Tuning a nanobody against a Thalassospira DUF2635 protein

The target is a DUF2635 domain-containing protein from Thalassospira. Its site combines a short acidic strand, two helices and the neighboring loops.

Target sequence: MTNKVNVVPGKDGLKVRTENGARHIRPKGESVSLTSYYRRRIAAGDLKQVKDLPEETHEPDTPVAEEEVTLGSLLKTLDYSDQAQATEDGKPSLTYLSDILNRRVTRKEVDAALKEMEA

Starting nanobody: QVQLVESGGGLVQAGGSLRLSCAASGNIRRIESMGWYRQTPGSQRELVATIHYYEGRFAGNTNYVDSVKGRFTISGDNAKNTVYLQMSSLKPEDTAVYYCNLLARLYGSSRYRYYWGQGTQVTVSS

Structure prediction before any mutation:
């Protein structure tokens, strides 16, 4: 089992790099593997280990780890060259869309979504 | 039970290049696609590029937002479930947090879902 812990910056505004150095630990905190790098950051007070990450009213720019698929989002990435994803006459496959979305999708719904994407 | 490990972001001068990578792992039953989105403060996430996964390989059509066509290239390493975004001719307006995106179905689930990385900052100075 991975030994994960929840950490927050030790003070407001403190920037602490992730172990790979590519970014900083989020101001509201995140879960990390408790490696020697992170143990040192906690011991130094740069990070603080917490039982639960703070829950606040999330603004629209807060990252979401998991998200429901929408028809619009799926249509933006459709591969029209794949006969499973598009019909022979170049329309999105209702069978494919229904399978990914796990619900019945109608041609009318697809046409409306495509029209909105052209705006 | 899904992990997306992003790397390659950073600070670069206008006209420069960066290569982002994202490796997917976990109890993934089927990958449908992977891609990159970006976001600036106060804006919605914008699709940057996607690549579809066919028969155990990243192949098929790619989609790019118009503002990056000809400058950015998405590709995949099938053996590693990893995608790359090669960014060239970078402009200050490319400055954003770049998020890896996975469209996949996990073992034990009847549904595909999007999974998102934690994001990596790309900053292009003039």
């Amino acid at each position: 089992m991975t030994n994960k812990v929840n950490v927050v910056p030790g003070k407001d505004g403190l920037k602490v790099r992730t172990e790979n150095g590519a970014r900083h630990i989020r101001p509201k905190g995140e879960s990390v593997s408790l490696t020697s790098y992170y143990r040192r950051r906690i011991a130094a007070g740069d990070l603080k280990q917490v039982k639960d990450l703070p829950e606040e009213t999330h603004e629209p720019d807060t990252p979401v780890a998991e998200e429901e698929v929408t028809l619009g989002s799926l249509l933006k990435t459709l591969d029209y060259s794949d006969q499973a994803q598009a019909t022979e006459d170049g329309k999105p496959s209702l069978t494919y869309l229904s399978d990914i979305l796990n619900r019945r999708v109608t041609r009318k719904e697809v046409d409306a979504a495509l029209k909105e994407m052209e705006a | 039970q899904v992990q997306l490990v992003e790397s390659g972001g950073g600070l670069v001068q206008a006209g420069g290049s960066l290569r982002l990578s994202c490796a997917a792992s976990g109890n993934i039953r089927r990958i449908e696609s992977m891609g990159w989105y970006r976001q600036t403060p106060g804006s919605q996430r914008e699709l940057v590029a996607t690549i579809h996964y066919y028969e155990g390989r990243f192949a098929g059509n790619t989609n790019y937002v118009d503002s990056v066509k000809g400058r950015f290239t998405i590709s995949g390493d099938n053996a590693k479930n990893t995608v790359y975004l090669q960014m060239s001719s970078l402009k200050p307006e490319d400055t954003a947090v770049y998020y890896c995106n996975l469209l996949a179905r996990l073992y034990g689930s009847s549904r595909y879902r999007y999974y998102w990385g934690q994001g990596t900052q790309v900053t292009v100075s003039s």

All structures and binding effects here are computed, and only experiments could confirm them. Numbering runs sequentially along each chain, and residues belong to the nanobody unless labeled as the target's. Each candidate makes swaps in the incumbent, the best design so far.

L103I+R113I+Y114L is predicted to destabilize the complex. In the starting CDR3 loop, R113 forms a salt bridge with target E66, Y114 lies against target E67, V69 and S73, and L103 grazes target V69 and L74. The candidate has no reliable pose, so blaming the lost charge or ring is guesswork.

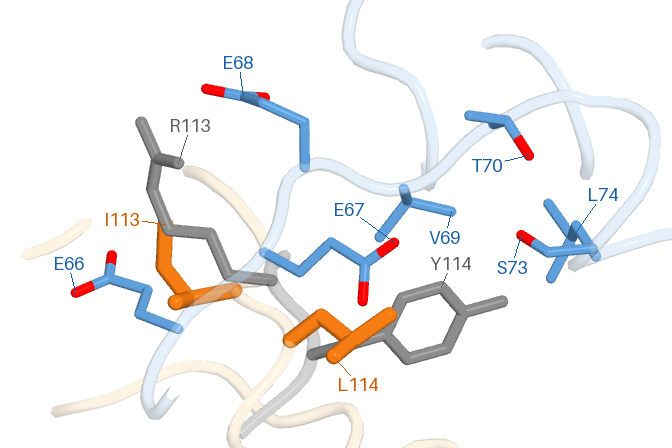
Y114L and R113I near target E66, E67 and S73, with old side chains gray, new ones orange and target residues blue. Only one of the repeated predictions is pictured each time, with dashes for its possible hydrogen bonds; a bond that most other predictions lack is treated as absent in the text.

R29E+R111S+Y114F leaves predicted stability about level and is not kept. F114 trades a hydrogen bond to target S73 for packing against target T77, S111 gives up a salt bridge to target E68, and position 29 makes no lasting contact. Gains and losses may cancel.

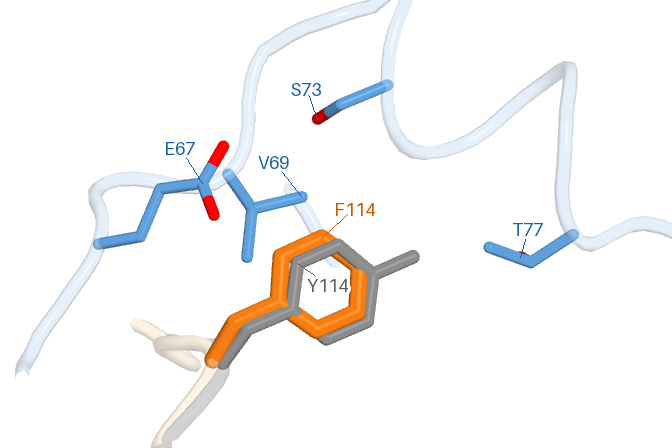
Y114F beside target E67, V69, S73 and T77.

H52S+Y54L+Y114R is predicted to destabilize the complex. It removes both the ring at 114 and the CDR2 histidine that hydrogen-bonds to the backbone of target T77. No dependable pose emerges to show which swap matters.

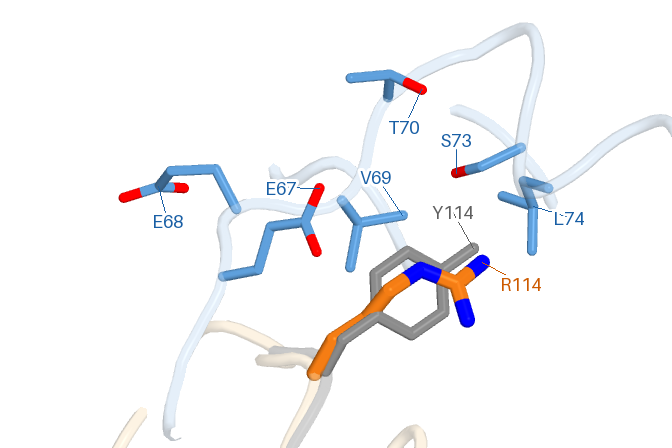
Y114R overlaid on the incumbent's pose, near target E67, V69 and S73.

E32N is predicted to stabilize the complex and becomes the incumbent. This CDR1 position keeps its hydrogen bond to target Y96 but stops packing against target Y96 and I100, and the pose shifts. A neutral amide plausibly suits this acidic site better than another negative charge.

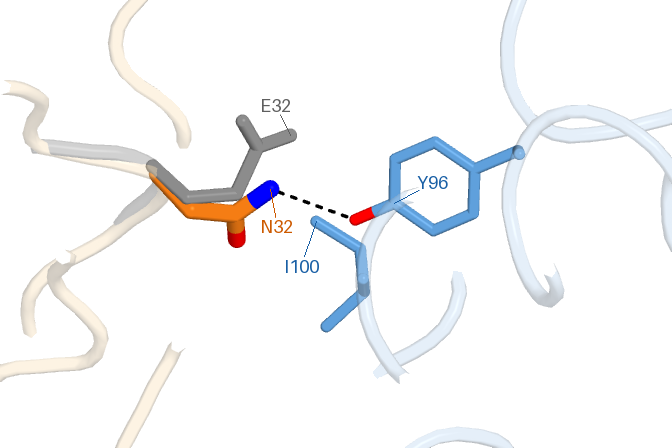
E32N beside target Y96 and I100.

With T50S+Y107H+R113M, predicted stability hardly moves, so the incumbent stays. M113 still lies against target E66 and E68 without arginine's salt bridges to them, and S50 loses touch with target T77. A new hydrogen bond from H52 to target Q85 may compensate.

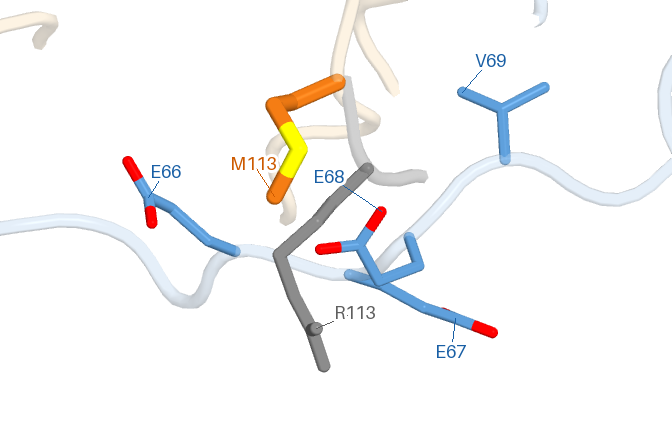
R113M beside target E66 and E68.

S110P is predicted to be about neutral and is set aside. Where serine only brushes target N102, proline's backbone hydrogen-bonds to it. Contacts also appear elsewhere, a reminder that added contacts need not add stability.

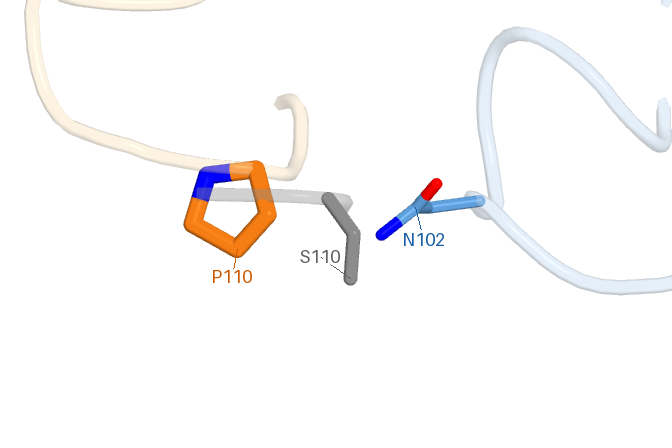
S110P next to target N102.

L103F+Y107P+Y114F is predicted to destabilize the complex severely, and its pose is uncertain. F114 was tolerated earlier, so suspicion falls on a bulky ring at 103, near target V69, L74 and I100, or on proline constraining CDR3.

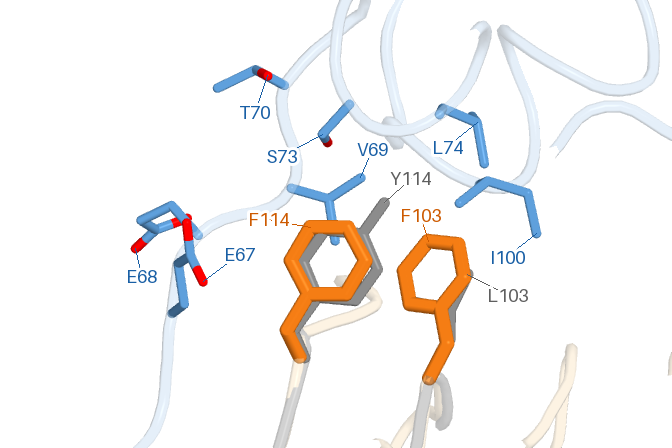
Y114F and L103F overlaid on the incumbent's pose, near target V69, L74 and I100.

For Y54N+Y112M+R113G, the prediction is a destabilized complex. M112 maintains the contact with target I100, but G113 surrenders both packing and salt bridges at target E66 and E68. The pose shifts, moving N61 from target D79 to D82. Since methionine was tolerated at 113, losing the whole side chain may matter more than losing its charge.

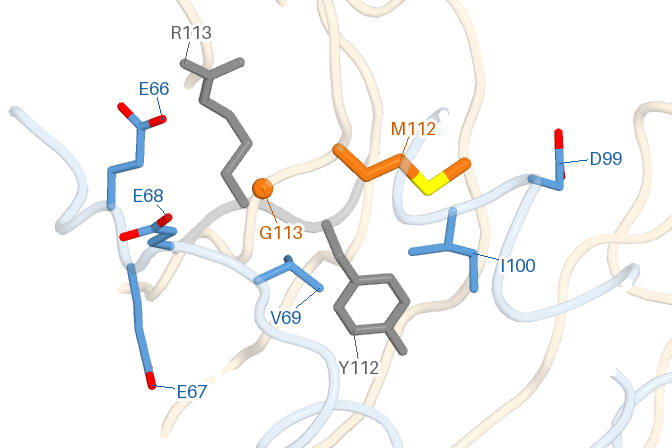
R113G and Y112M with target E66, E68 and I100.

N27K makes no real difference to predicted stability and is dropped. Neither side chain at this CDR1 position steadily touches the target, so the added charge seems to lack a partner.

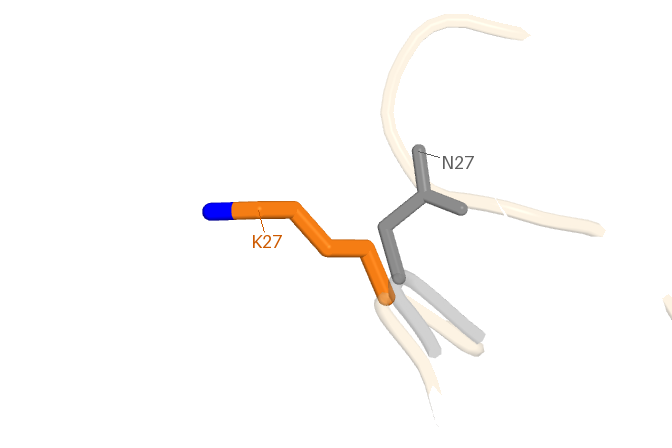
N27K, with no target residue close enough to draw.

G26K+Y107L+Y114G is predicted to destabilize the complex sharply. Positions 26 and 107 have no lasting contacts in the incumbent, whereas Y114 rests on target V69 and S73 and pairs its backbone with target E67. Flexible glycine at 114 is the likeliest cause, though no trustworthy pose confirms it.

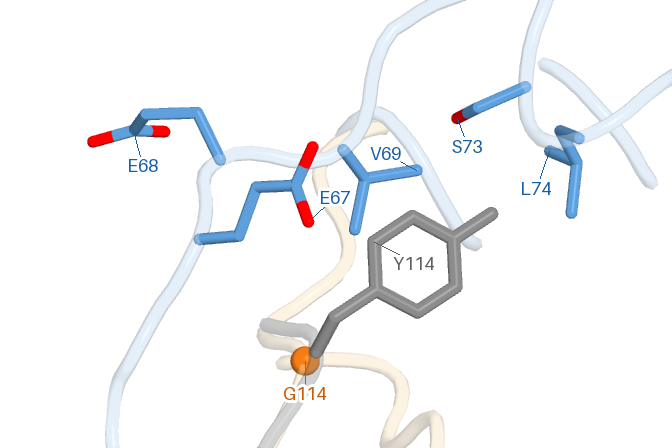
Y114G overlaid on the incumbent's pose, near target E67, V69 and S73.

G26E+R113H+Y114W is expected to destabilize the complex. W114 reaches further, to target L74 and T77, and E26 hydrogen-bonds to target Y38. However, H113 replaces the salt bridges with a hydrogen bond to target E68, and the pose shifts. The larger ring or the more negative charge may outweigh the new contacts.

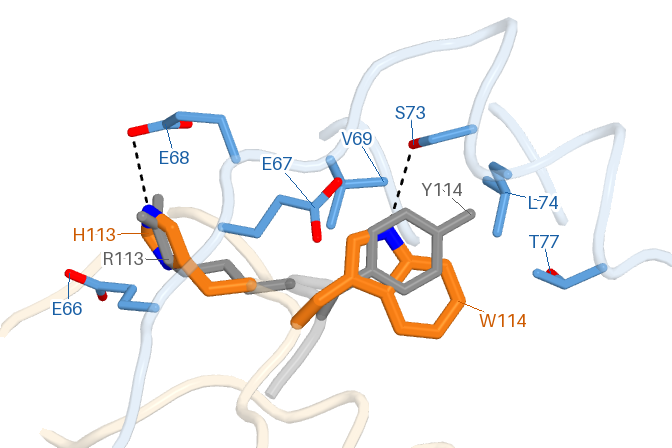
Y114W and R113H with target E66, E68, L74 and T77.

Y54N alone leaves predicted stability essentially unchanged and is not adopted. It loses only a glancing contact with target D82. That points to the CDR3 swaps as the trouble in Y54N+Y112M+R113G.

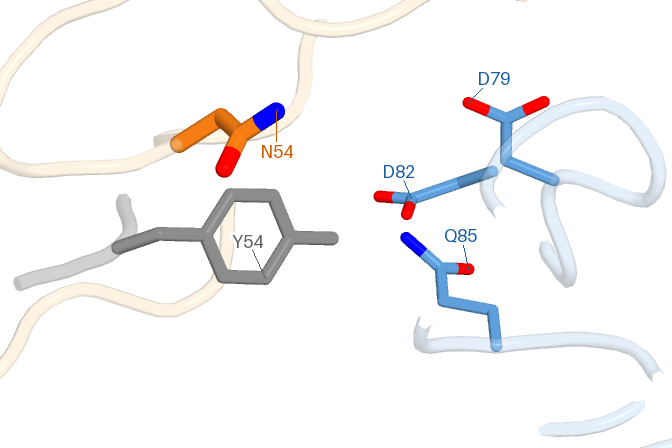
Y54N near target D79, D82 and Q85.

H52W+Y54R+Y107R is predicted to stabilize the complex, and all three swaps carry forward. W52 settles against target D79 and Q85, which histidine only skimmed, while R54 forms a salt bridge with target D82. R107 finds no steady partner. A broad ring and a positive charge seem well matched to this acidic loop, though their contributions cannot be separated.

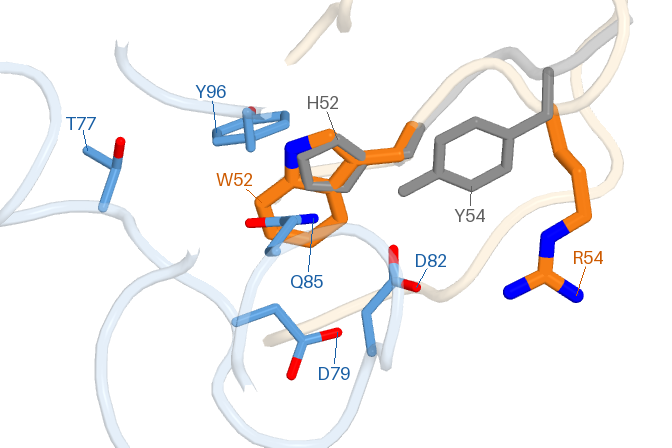
H52W and Y54R with target D79, D82, Q85 and Y96.

Y53L+S109R+Y114F is predicted to stabilize the complex further, making it the incumbent. R109 gains a salt bridge to target E66, and F114 exchanges its hydrogen bond to target S73 for packing against target T77. L53 makes no steady contact, but neighboring W52 now hydrogen-bonds to target Y96. Y114F also appeared in a neutral candidate, so the new charge is an appealing but unproven explanation.

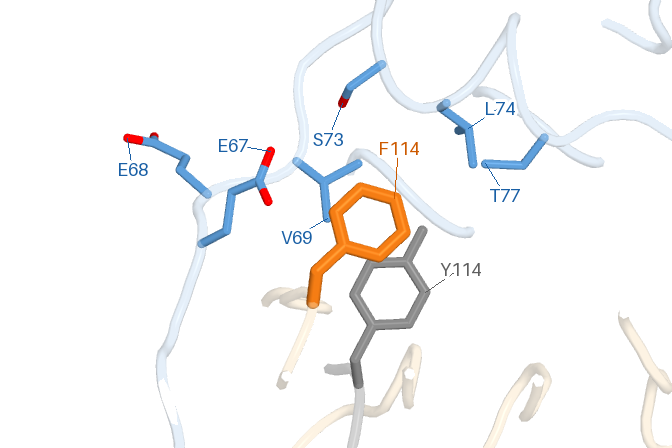
Y114F among target E67, V69, S73 and T77.

A large destabilization is predicted for R30K+L103K+Y115F. F115 preserves the packing against target V64 and E66, and position 30 stays out of contact. Position 103 switches from target I100 to V69, while W52 loses its bond to target Y96 and F114 leaves target T77. Placing lysine's charge among nonpolar residues is the probable cost.

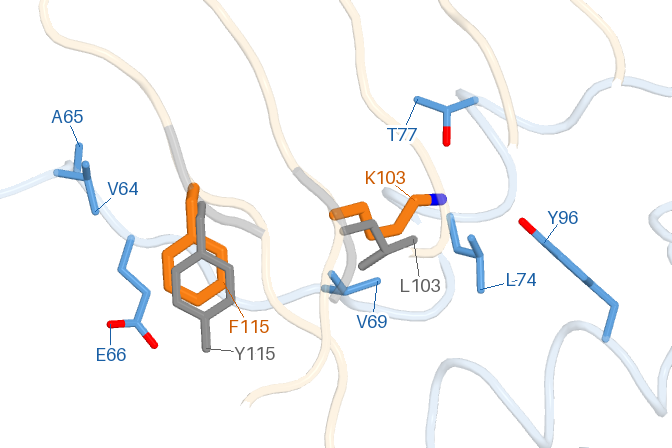
L103K and Y115F with target V64, E66, V69 and L74.

W52Y+R111S+F114Y is predicted to destabilize the complex. Y52 still covers target D79 and Q85 but hydrogen-bonds to the backbone of target T77 instead of target Y96. S111 loses the salt bridge to target E68, and Y114 gives up packing against target T77 while regaining its bond to target S73. Any of the losses could contribute.

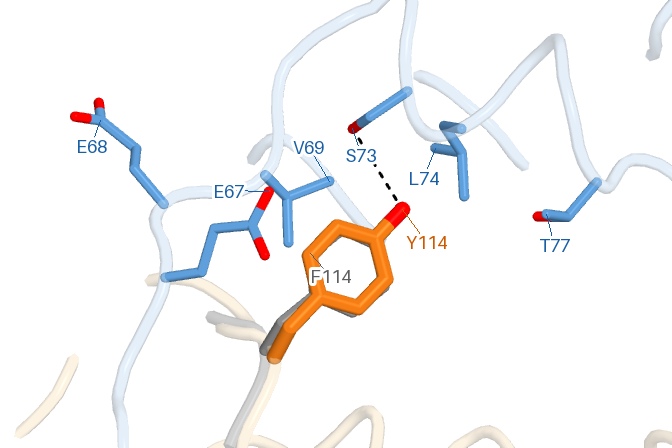
F114Y beside target V69, S73 and T77.

R30L has little predicted effect on stability, and the incumbent stands. Neither arginine nor leucine holds a steady contact with the target here.

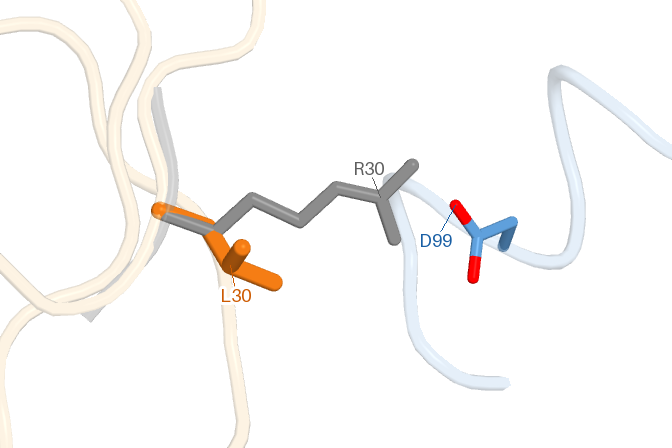
R30L near target D99.

N32Q+W52N+F114Y is predicted to destabilize the complex. Q32 keeps its hydrogen bond to target Y96 and adds packing there, but N52 exchanges tryptophan's contacts for a bond to the backbone of target T77. Y114 again stops packing against target T77, and L103 leaves target I100 as the pose shifts. Both candidates that replace W52 also restore Y114, so those effects remain entangled.

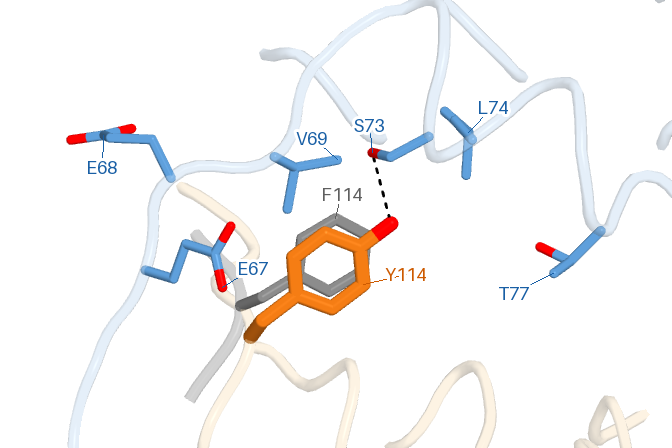
F114Y with target E67, V69, S73 and T77.

The best design overall carries E32N+H52W+Y53L+Y54R+Y107R+S109R+Y114F. It is predicted to form a far more stable complex than the starting nanobody, with a confidently modeled interface.

Final sequence: QVQLVESGGGLVQAGGSLRLSCAASGNIRRINSMGWYRQTPGSQRELVATIWLREGRFAGNTNYVDSVKGRFTISGDNAKNTVYLQMSSLKPEDTAVYYCNLLARLRGRSRYRFYWGQGTQVTVSS

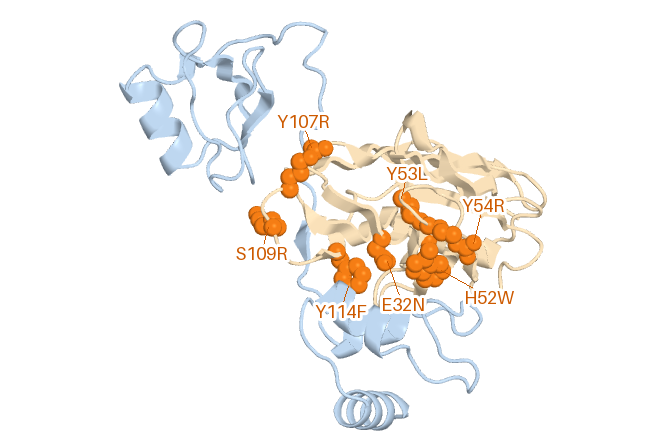
The whole final complex, with the target pale blue, the nanobody pale orange and the swapped side chains as orange spheres.

Against this target, the predictions favor a binder that pairs with the acidic strand, using the backbones of positions 114 and 116 to hold target E67 and A65. Position 114 does best with a single aromatic ring, phenylalanine in the best design. Around it, arginines at 109, 111 and 113 meet target E66 and E68, Y115 covers target V64, and L103 and Y112 rest on target I100.

Elsewhere, they favor neutral asparagine at 32 and tryptophan at 52, both hydrogen-bonded to target Y96, with framework N61 and N63 against the loop around target D79. Arginine at 54 may help, although its salt bridge is not among the final design's steady contacts.

The changes to avoid, judging from combined swaps, are replacing L103, removing the ring at 114, stripping the side chain from 113 and putting a small residue at 52. Positive charge appears most useful where it can reach an acidic partner, since adding it at 27 or removing it at 30 barely alters predicted stability.